A phenylalanine on a loop, just past the end of a short strand, marked the site used on the F5/8 type C domain-containing protein from Sporadotrichida. The designs were 64-residue minibinders. All structures and effects on binding described here were computed and, however reasonable, have not been measured.

Target sequence: MEVKCATSFDERFDPNNVLNKDSKKFWVTTGLYPHELLIDLGGTKPINEIKFISTGARKIVIEGCKTTNASEFKKVGESKELMNKTGIQNETVRLTDAAPYCLIKFTIQEGWDDFTSVHNIDFN

Starting binder: MKFVKVRLDDSDFEIPVPETLLKQAKREIKKRGLKSLNVAFYLDGKNIRVKVTLDGKVLEIEEQ

Folding the sequences together gives this model.
Amino acid sequence: MEVKCATSFDERFDPNNVLNKDSKKFWVTTGLYPHELLIDLGGTKPINEIKFISTGARKIVIEGCKTTNASEFKKVGESKELMNKTGIQNETVRLTDAAPYCLIKFTIQEGWDDFTSVHNIDFN
Amino acid sequence: MKFVKVRLDDSDFEIPVPETLLKQAKREIKKRGLKSLNVAFYLDGKNIRVKVTLDGKVLEIEEQ
Repeated sequence: MEVKCATSFDERFDPNNVLNKDSKKFWVTTGLYPHELLIDLGGTKPINEIKFISTGARKIVIEGCKTTNASEFKKVGESKELMNKTGIQNETVRLTDAAPYCLIKFTIQEGWDDFTSVHNIDFN
Repeated sequence: MKFVKVRLDDSDFEIPVPETLLKQAKREIKKRGLKSLNVAFYLDGKNIRVKVTLDGKVLEIEEQ
């Protein structure tokens, strides 16, 4: 399981940090919304829900792809508007189309500030 | 995620650039009245930095 692409990141923080359960490691976005994170699951994995830990995010959109062709994504879930508090956002998104996927695109569609962080993304 | 293959200047060398990133950069260039905007993205373990012009042309590539 690895990050293939991020449309925004801080070079000091590897985007693969989202796949590490160490809360001290994170992905920080900079630049322009939306921010996209393309995750290769390392084969086909059945996904029912996605849990994530973030700060500063407002809206998350989840897309799935059943092939390795990164141009054939389908929206499979989205968060509510996340609360803008000084603390950690800990959210669960149940997929509207629970199925096996090869790729997941995790999109920070909107944020409350110019920067967002994602500390973990978990696929169940 | 859709990628647009972008030719570096007059070379035959092309790189894949996320389509969303190009659209965002183009929008920001117009909004702020810029000639160009430097952006960066992560692809396959590399930090790729490009300069995007108002017409969406990529002028510079830097790998880390």

That phenylalanine was the target's Phe9. In the starting model, the binder's third strand ran alongside the target's Lys4 to Thr7, its first helix lay against the target's Leu32 to Glu36, and its N-terminus covered the target's Cys5 and Leu38. Each step altered the baseline, the best design up to that point.

With tyrosine in place of the binder's Phe41, predicted affinity increased. Both rings rested on the target's Thr7 from the third strand, and a salt bridge from the binder's Arg49 to the target's Glu11 disappeared, so the contacts did not explain the gain. Tyr41 joined the baseline.

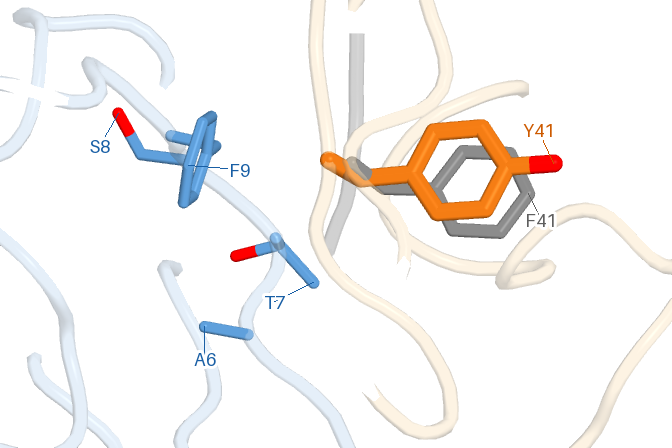
Tyrosine (new, orange) in place of Phe41 (old, gray), with the target's Ala6 to Phe9 in blue. Throughout, dashed lines are the polar contacts of just the one model drawn; only those that persist from model to model count as bonds in the text.

Arginine in place of the neighbouring Tyr42 gave a poorer predicted binder. The tyrosine had lain against the target's Val3, Lys4, Cys5, Phe9 and Pro15 and hydrogen-bonded to Asn16. Arginine kept Phe9, Pro15 and a backbone hydrogen bond to Ala6, but its new salt bridge to Asp14 apparently could not make up for the rest.

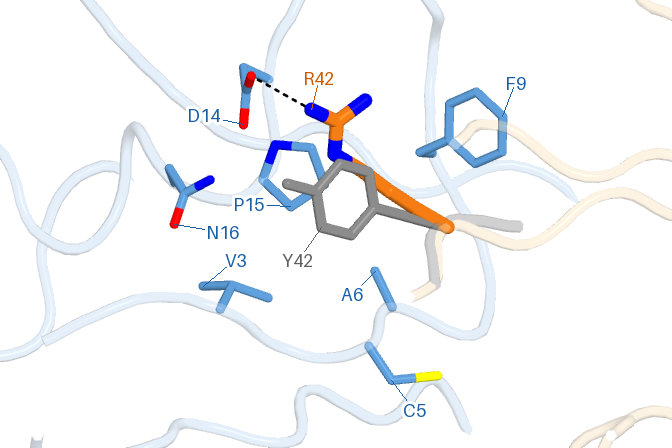
Arginine in place of Tyr42, near the target's Phe9, Asp14, Pro15 and Asn16.

Isoleucine in place of Lys26, in the binder's first helix, was predicted to be neutral. Neither side chain made lasting contact with the target, and lysine stayed.

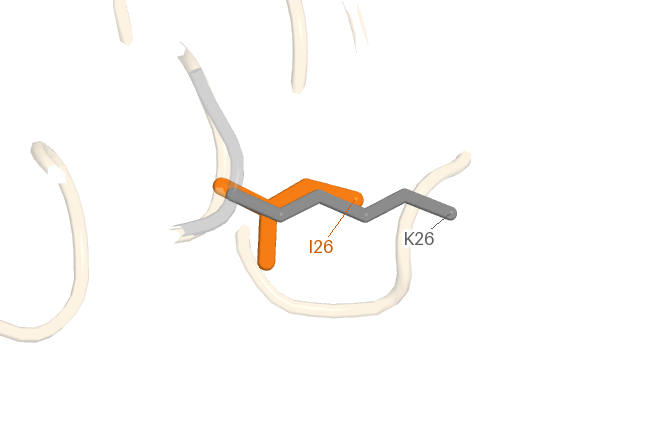
Isoleucine in place of Lys26, with no target residue near enough to show.

Computed binding went down with glutamine in place of the binder's Tyr42. Glutamine held on to the target's Ala6 backbone and Pro15 and hydrogen-bonded to Asp14, but lost Val3, Lys4, Cys5, Phe9 and Asn16. As with arginine, a flexible polar chain seemed a weak substitute for a broad ring.

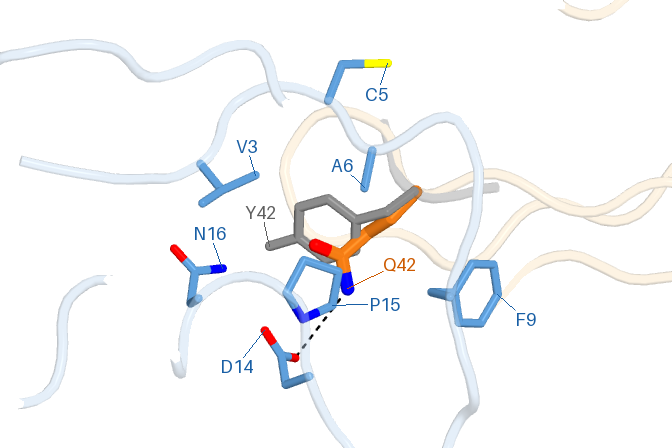
Glutamine in place of Tyr42, near the target's Phe9, Asp14, Pro15 and Asn16.

Tyrosine in place of Phe3, on the binder's first strand, was predicted to be strongly deleterious. Phenylalanine had leaned on the target's Cys5, whereas tyrosine found no stable partner, and the binder's Gln24 lost its packing against the target's Tyr33 and Pro34. The added hydroxyl may have been hard to accommodate beside a nonpolar patch.

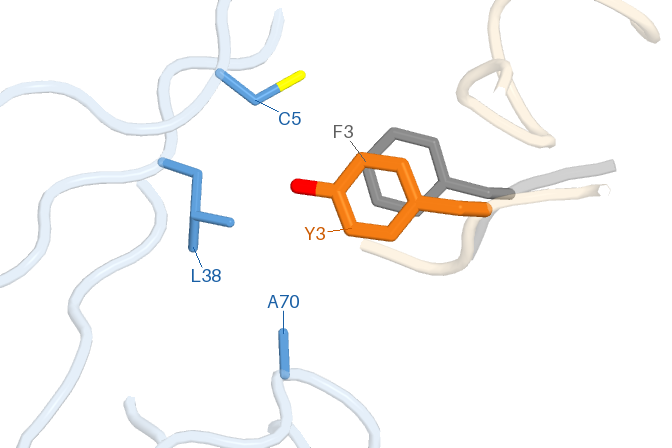
Tyrosine in place of Phe3, near the target's Cys5, Leu38 and Ala70.

The next step combined methionine in place of Phe3 with alanine in place of both Gln24 and Asn47, and it yielded a better predicted binder. Met3 only grazed the target's Cys5. Ala24, in the helix, met the target's Leu32 instead of Tyr33 and Pro34, while Ala47, on the fourth strand, stayed against Phe9. The binder's Arg49 also regained its salt bridge. Small nonpolar groups may suit Leu32 and Phe9, but no change could be credited alone. All three entered the baseline.

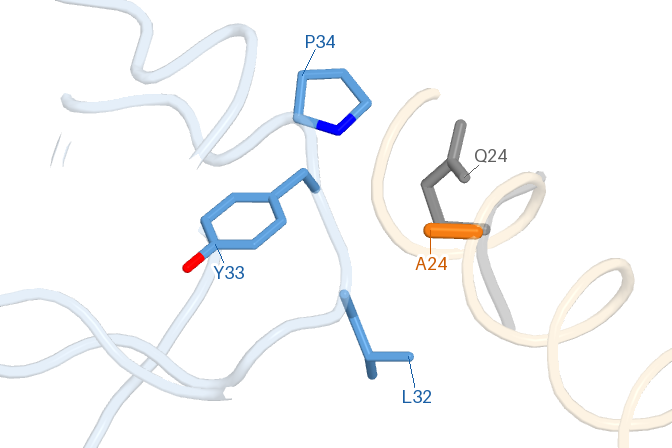
Alanine in place of Gln24, beside the target's Leu32, Tyr33 and Pro34.

Asparagine in place of Thr20, methionine in place of Glu28 and leucine in place of Ala40 together made the binder much less likely to bind, by the model. In the helix, Asn20 still hydrogen-bonded to the target's Glu36 and Met28 still touched Leu32. On the third strand, Leu40 pressed against the target's Phe9 but lacked alanine's backbone hydrogen bond to it. The binder's Met1 also left the target's Glu36 and Leu38, and the Arg49 salt bridge broke. The cost could not be assigned to any one change.

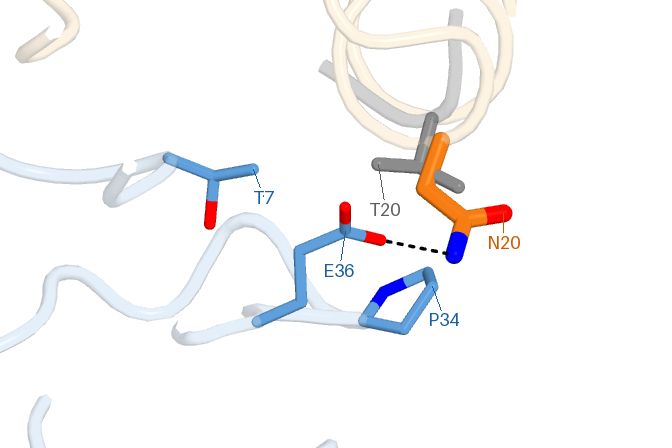
Asparagine in place of Thr20, near the target's Thr7, Pro34 and Glu36.

Predicted affinity decreased sharply with methionine in place of the binder's Ala24. Both touched the target's Leu32, but the binder's Leu21 came off the target's Thr7, and Met1 again left Glu36 and Leu38. The longer nonpolar chain may have shifted how the helix sat, disturbing distant contacts.

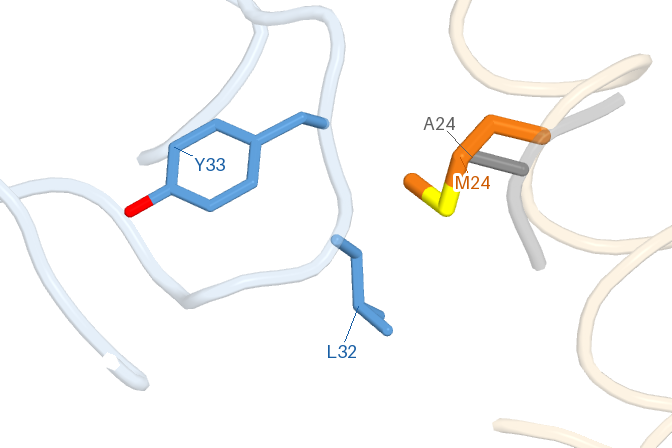
Methionine in place of Ala24, beside the target's Leu32 and Tyr33.

A far poorer predicted binder came from glycine in place of Ala40, phenylalanine in place of Tyr42 and asparagine in place of Ala47. Gly40 lost the backbone hydrogen bond to the target's Phe9, and Phe42, having no hydroxyl, lost the bond to Asn16 as well as contact with Phe9. Asn47 still touched that ring. Glycine's flexibility may have loosened the strand, though the effects could not be separated.

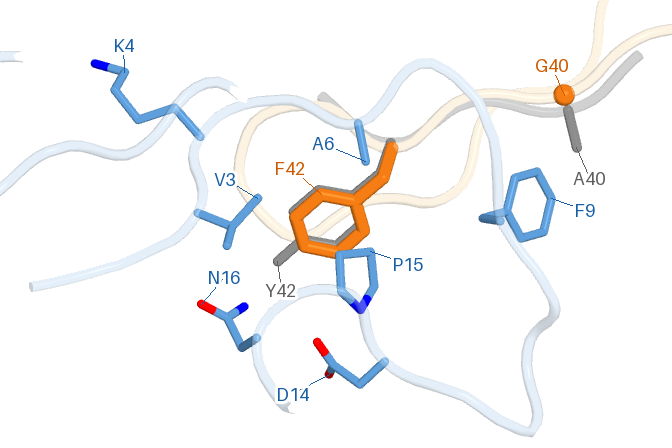
Phenylalanine in place of Tyr42 and glycine in place of Ala40, near the target's Ala6, Phe9, Pro15 and Asn16.

With phenylalanine in place of Leu21, in the binder's helix, computed binding went down steeply. The ring still reached the target's Thr7, but the binder's Leu37 parted from the target's Leu32, and Met1 from Glu36 and Leu38. The ring was perhaps too bulky for this space.

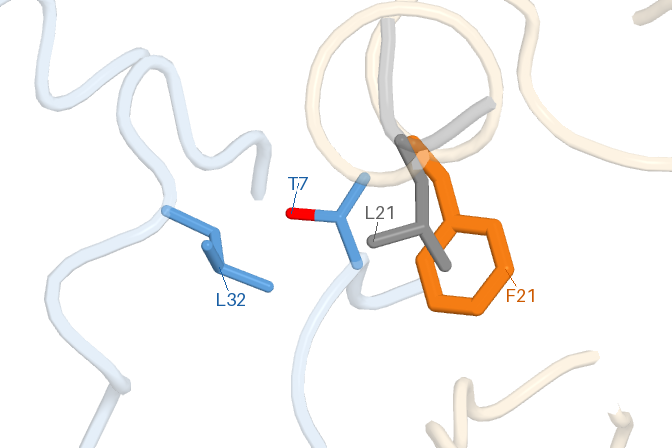
Phenylalanine in place of Leu21, with the target's Thr7 and Leu32.

Leucine in place of Met3, glutamate in place of Ala40 and valine in place of Tyr41 were jointly predicted to be highly deleterious. The original binder residues had met the target's Cys5, Phe9 and Thr7, respectively. The model could not place the new design reliably, so there were no contacts to explain the loss.

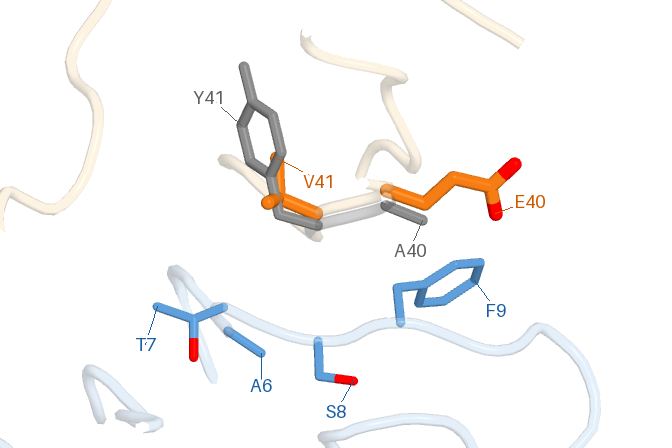
Valine in place of Tyr41 and glutamate in place of Ala40, with the target's Ala6 to Phe9.

Tryptophan in place of the binder's Met1 left the design less likely to bind, by the model. It kept methionine's contacts with the target's Cys5, Thr7, Glu36 and Leu38 and added Phe73. The contacts alone did not explain the drop, although a rigid ring may fit here less comfortably than a pliable chain.

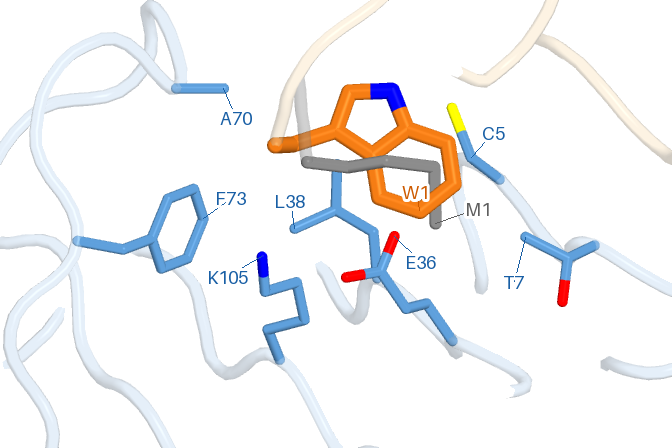
Tryptophan in place of Met1, near the target's Cys5, Glu36, Leu38 and Phe73.

Serine in place of the binder's Ala40 left computed binding about the same. This small residue preserved the backbone hydrogen bond to the target's Phe9 and also nestled against it, while the Arg49 salt bridge was lost. Alanine was retained.

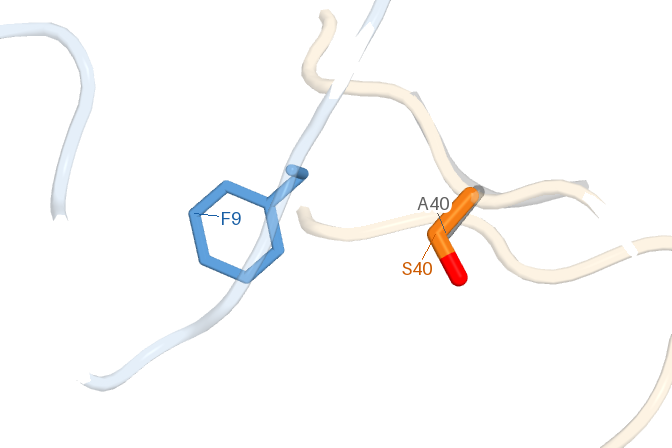
Serine in place of Ala40, beside the target's Phe9.

Glycine in place of Asp12, on the binder's second strand, was predicted to be beneficial. Neither residue engaged the target consistently, so any benefit was presumably indirect, perhaps through the binder's own fold or charge. Gly12 was added to the baseline.

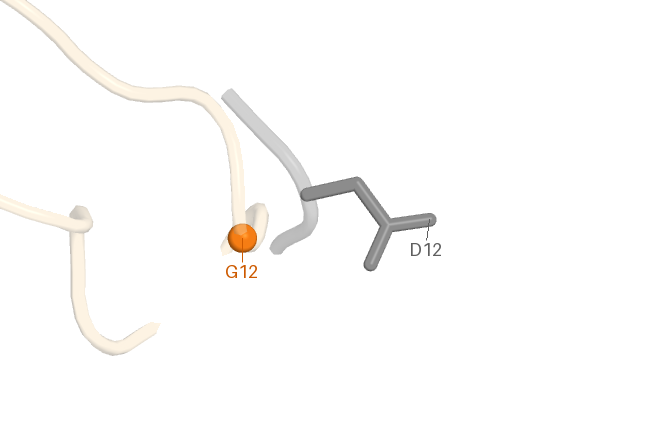
Glycine in place of Asp12, with no target residue close enough to draw.

With valine in place of Leu21, alanine in place of Glu28 and proline in place of Tyr41, predicted affinity decreased greatly. The binder's Leu21 and Tyr41 had rested on the target's Thr7, and Glu28 on Leu32, but no trustworthy arrangement emerged for the variant. Proline lacks a backbone NH and often disrupts strands, making it a plausible but unproven cause.

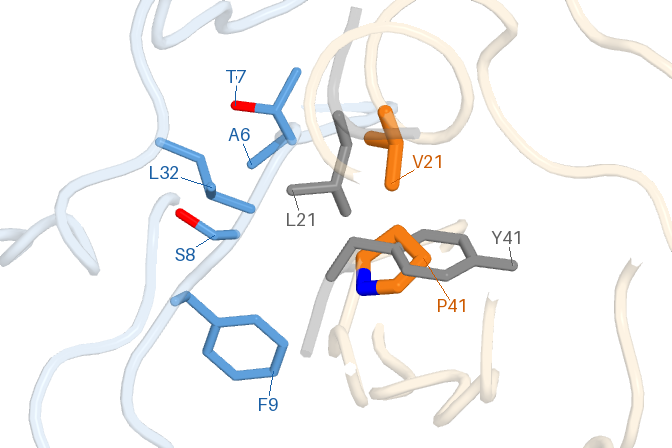
Proline in place of Tyr41 and valine in place of Leu21, with the target's Thr7, Phe9 and Leu32.

Arginine in place of the binder's Met1 produced a much poorer predicted binder. Methionine's contacts with the target's Cys5, Thr7, Glu36 and Leu38 vanished, and the new positive charge sat near the target's Lys105. Lost packing and charge repulsion probably both contributed.

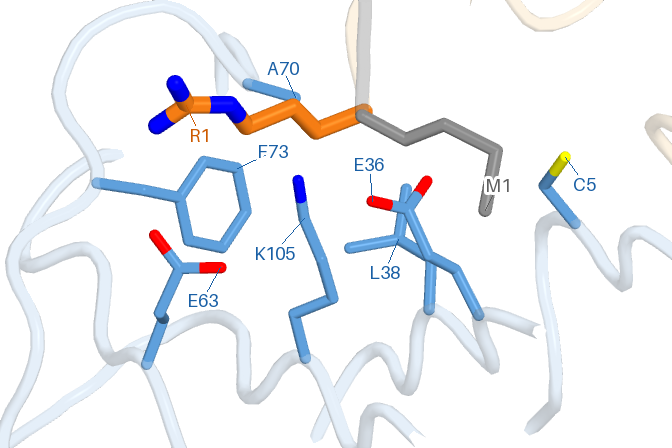
Arginine in place of Met1, near the target's Cys5, Glu36, Leu38 and Lys105.

The best design overall carried Met3, Gly12, Ala24, Tyr41 and Ala47. It was a far better predicted binder than the start, with a confidently modelled interface.

Final binder: MKMVKVRLDDSGFEIPVPETLLKAAKREIKKRGLKSLNVAYYLDGKAIRVKVTLDGKVLEIEEQ

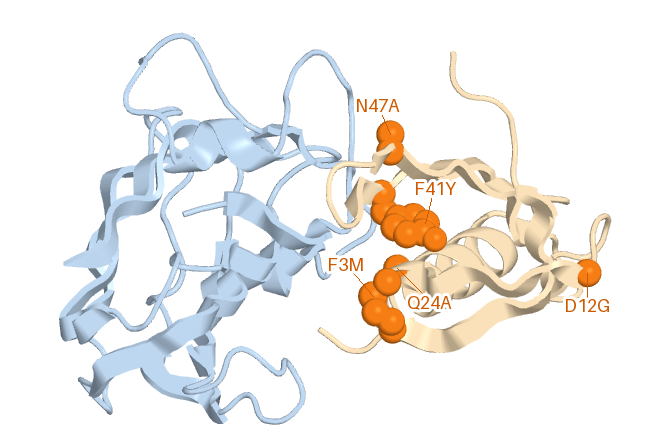
The final complex, with the target pale blue, the binder pale orange and side chains that differ from the start as orange spheres.

For this target, the predictions favored a binder strand with backbone hydrogen bonds to the target's Lys4, Ala6 and Phe9. At binder position 42 they favored tyrosine, spanning the target's Val3, Phe9 and Pro15 and bonding to Asn16, over long polar chains aimed at Asp14. Tyrosine was also preferred at 41, over the target's Thr7, and a small alanine or serine sufficed at 40. At the binder's N-terminus, methionine suited the patch around the target's Cys5 and Leu38, whereas tryptophan or arginine at position 1 and tyrosine at 3 were best avoided.

Along the binder's helix, the favored design had Thr20 bonding to the target's Glu36, Leu21 on Thr7 and Ala24 on Leu32, although Ala24, like Met3 and Ala47, was supported only as part of a combination. Away from the interface, glycine was preferred at 12. The predictions argued against phenylalanine at 21, methionine at 24 and positive charge beside the target's Lys105.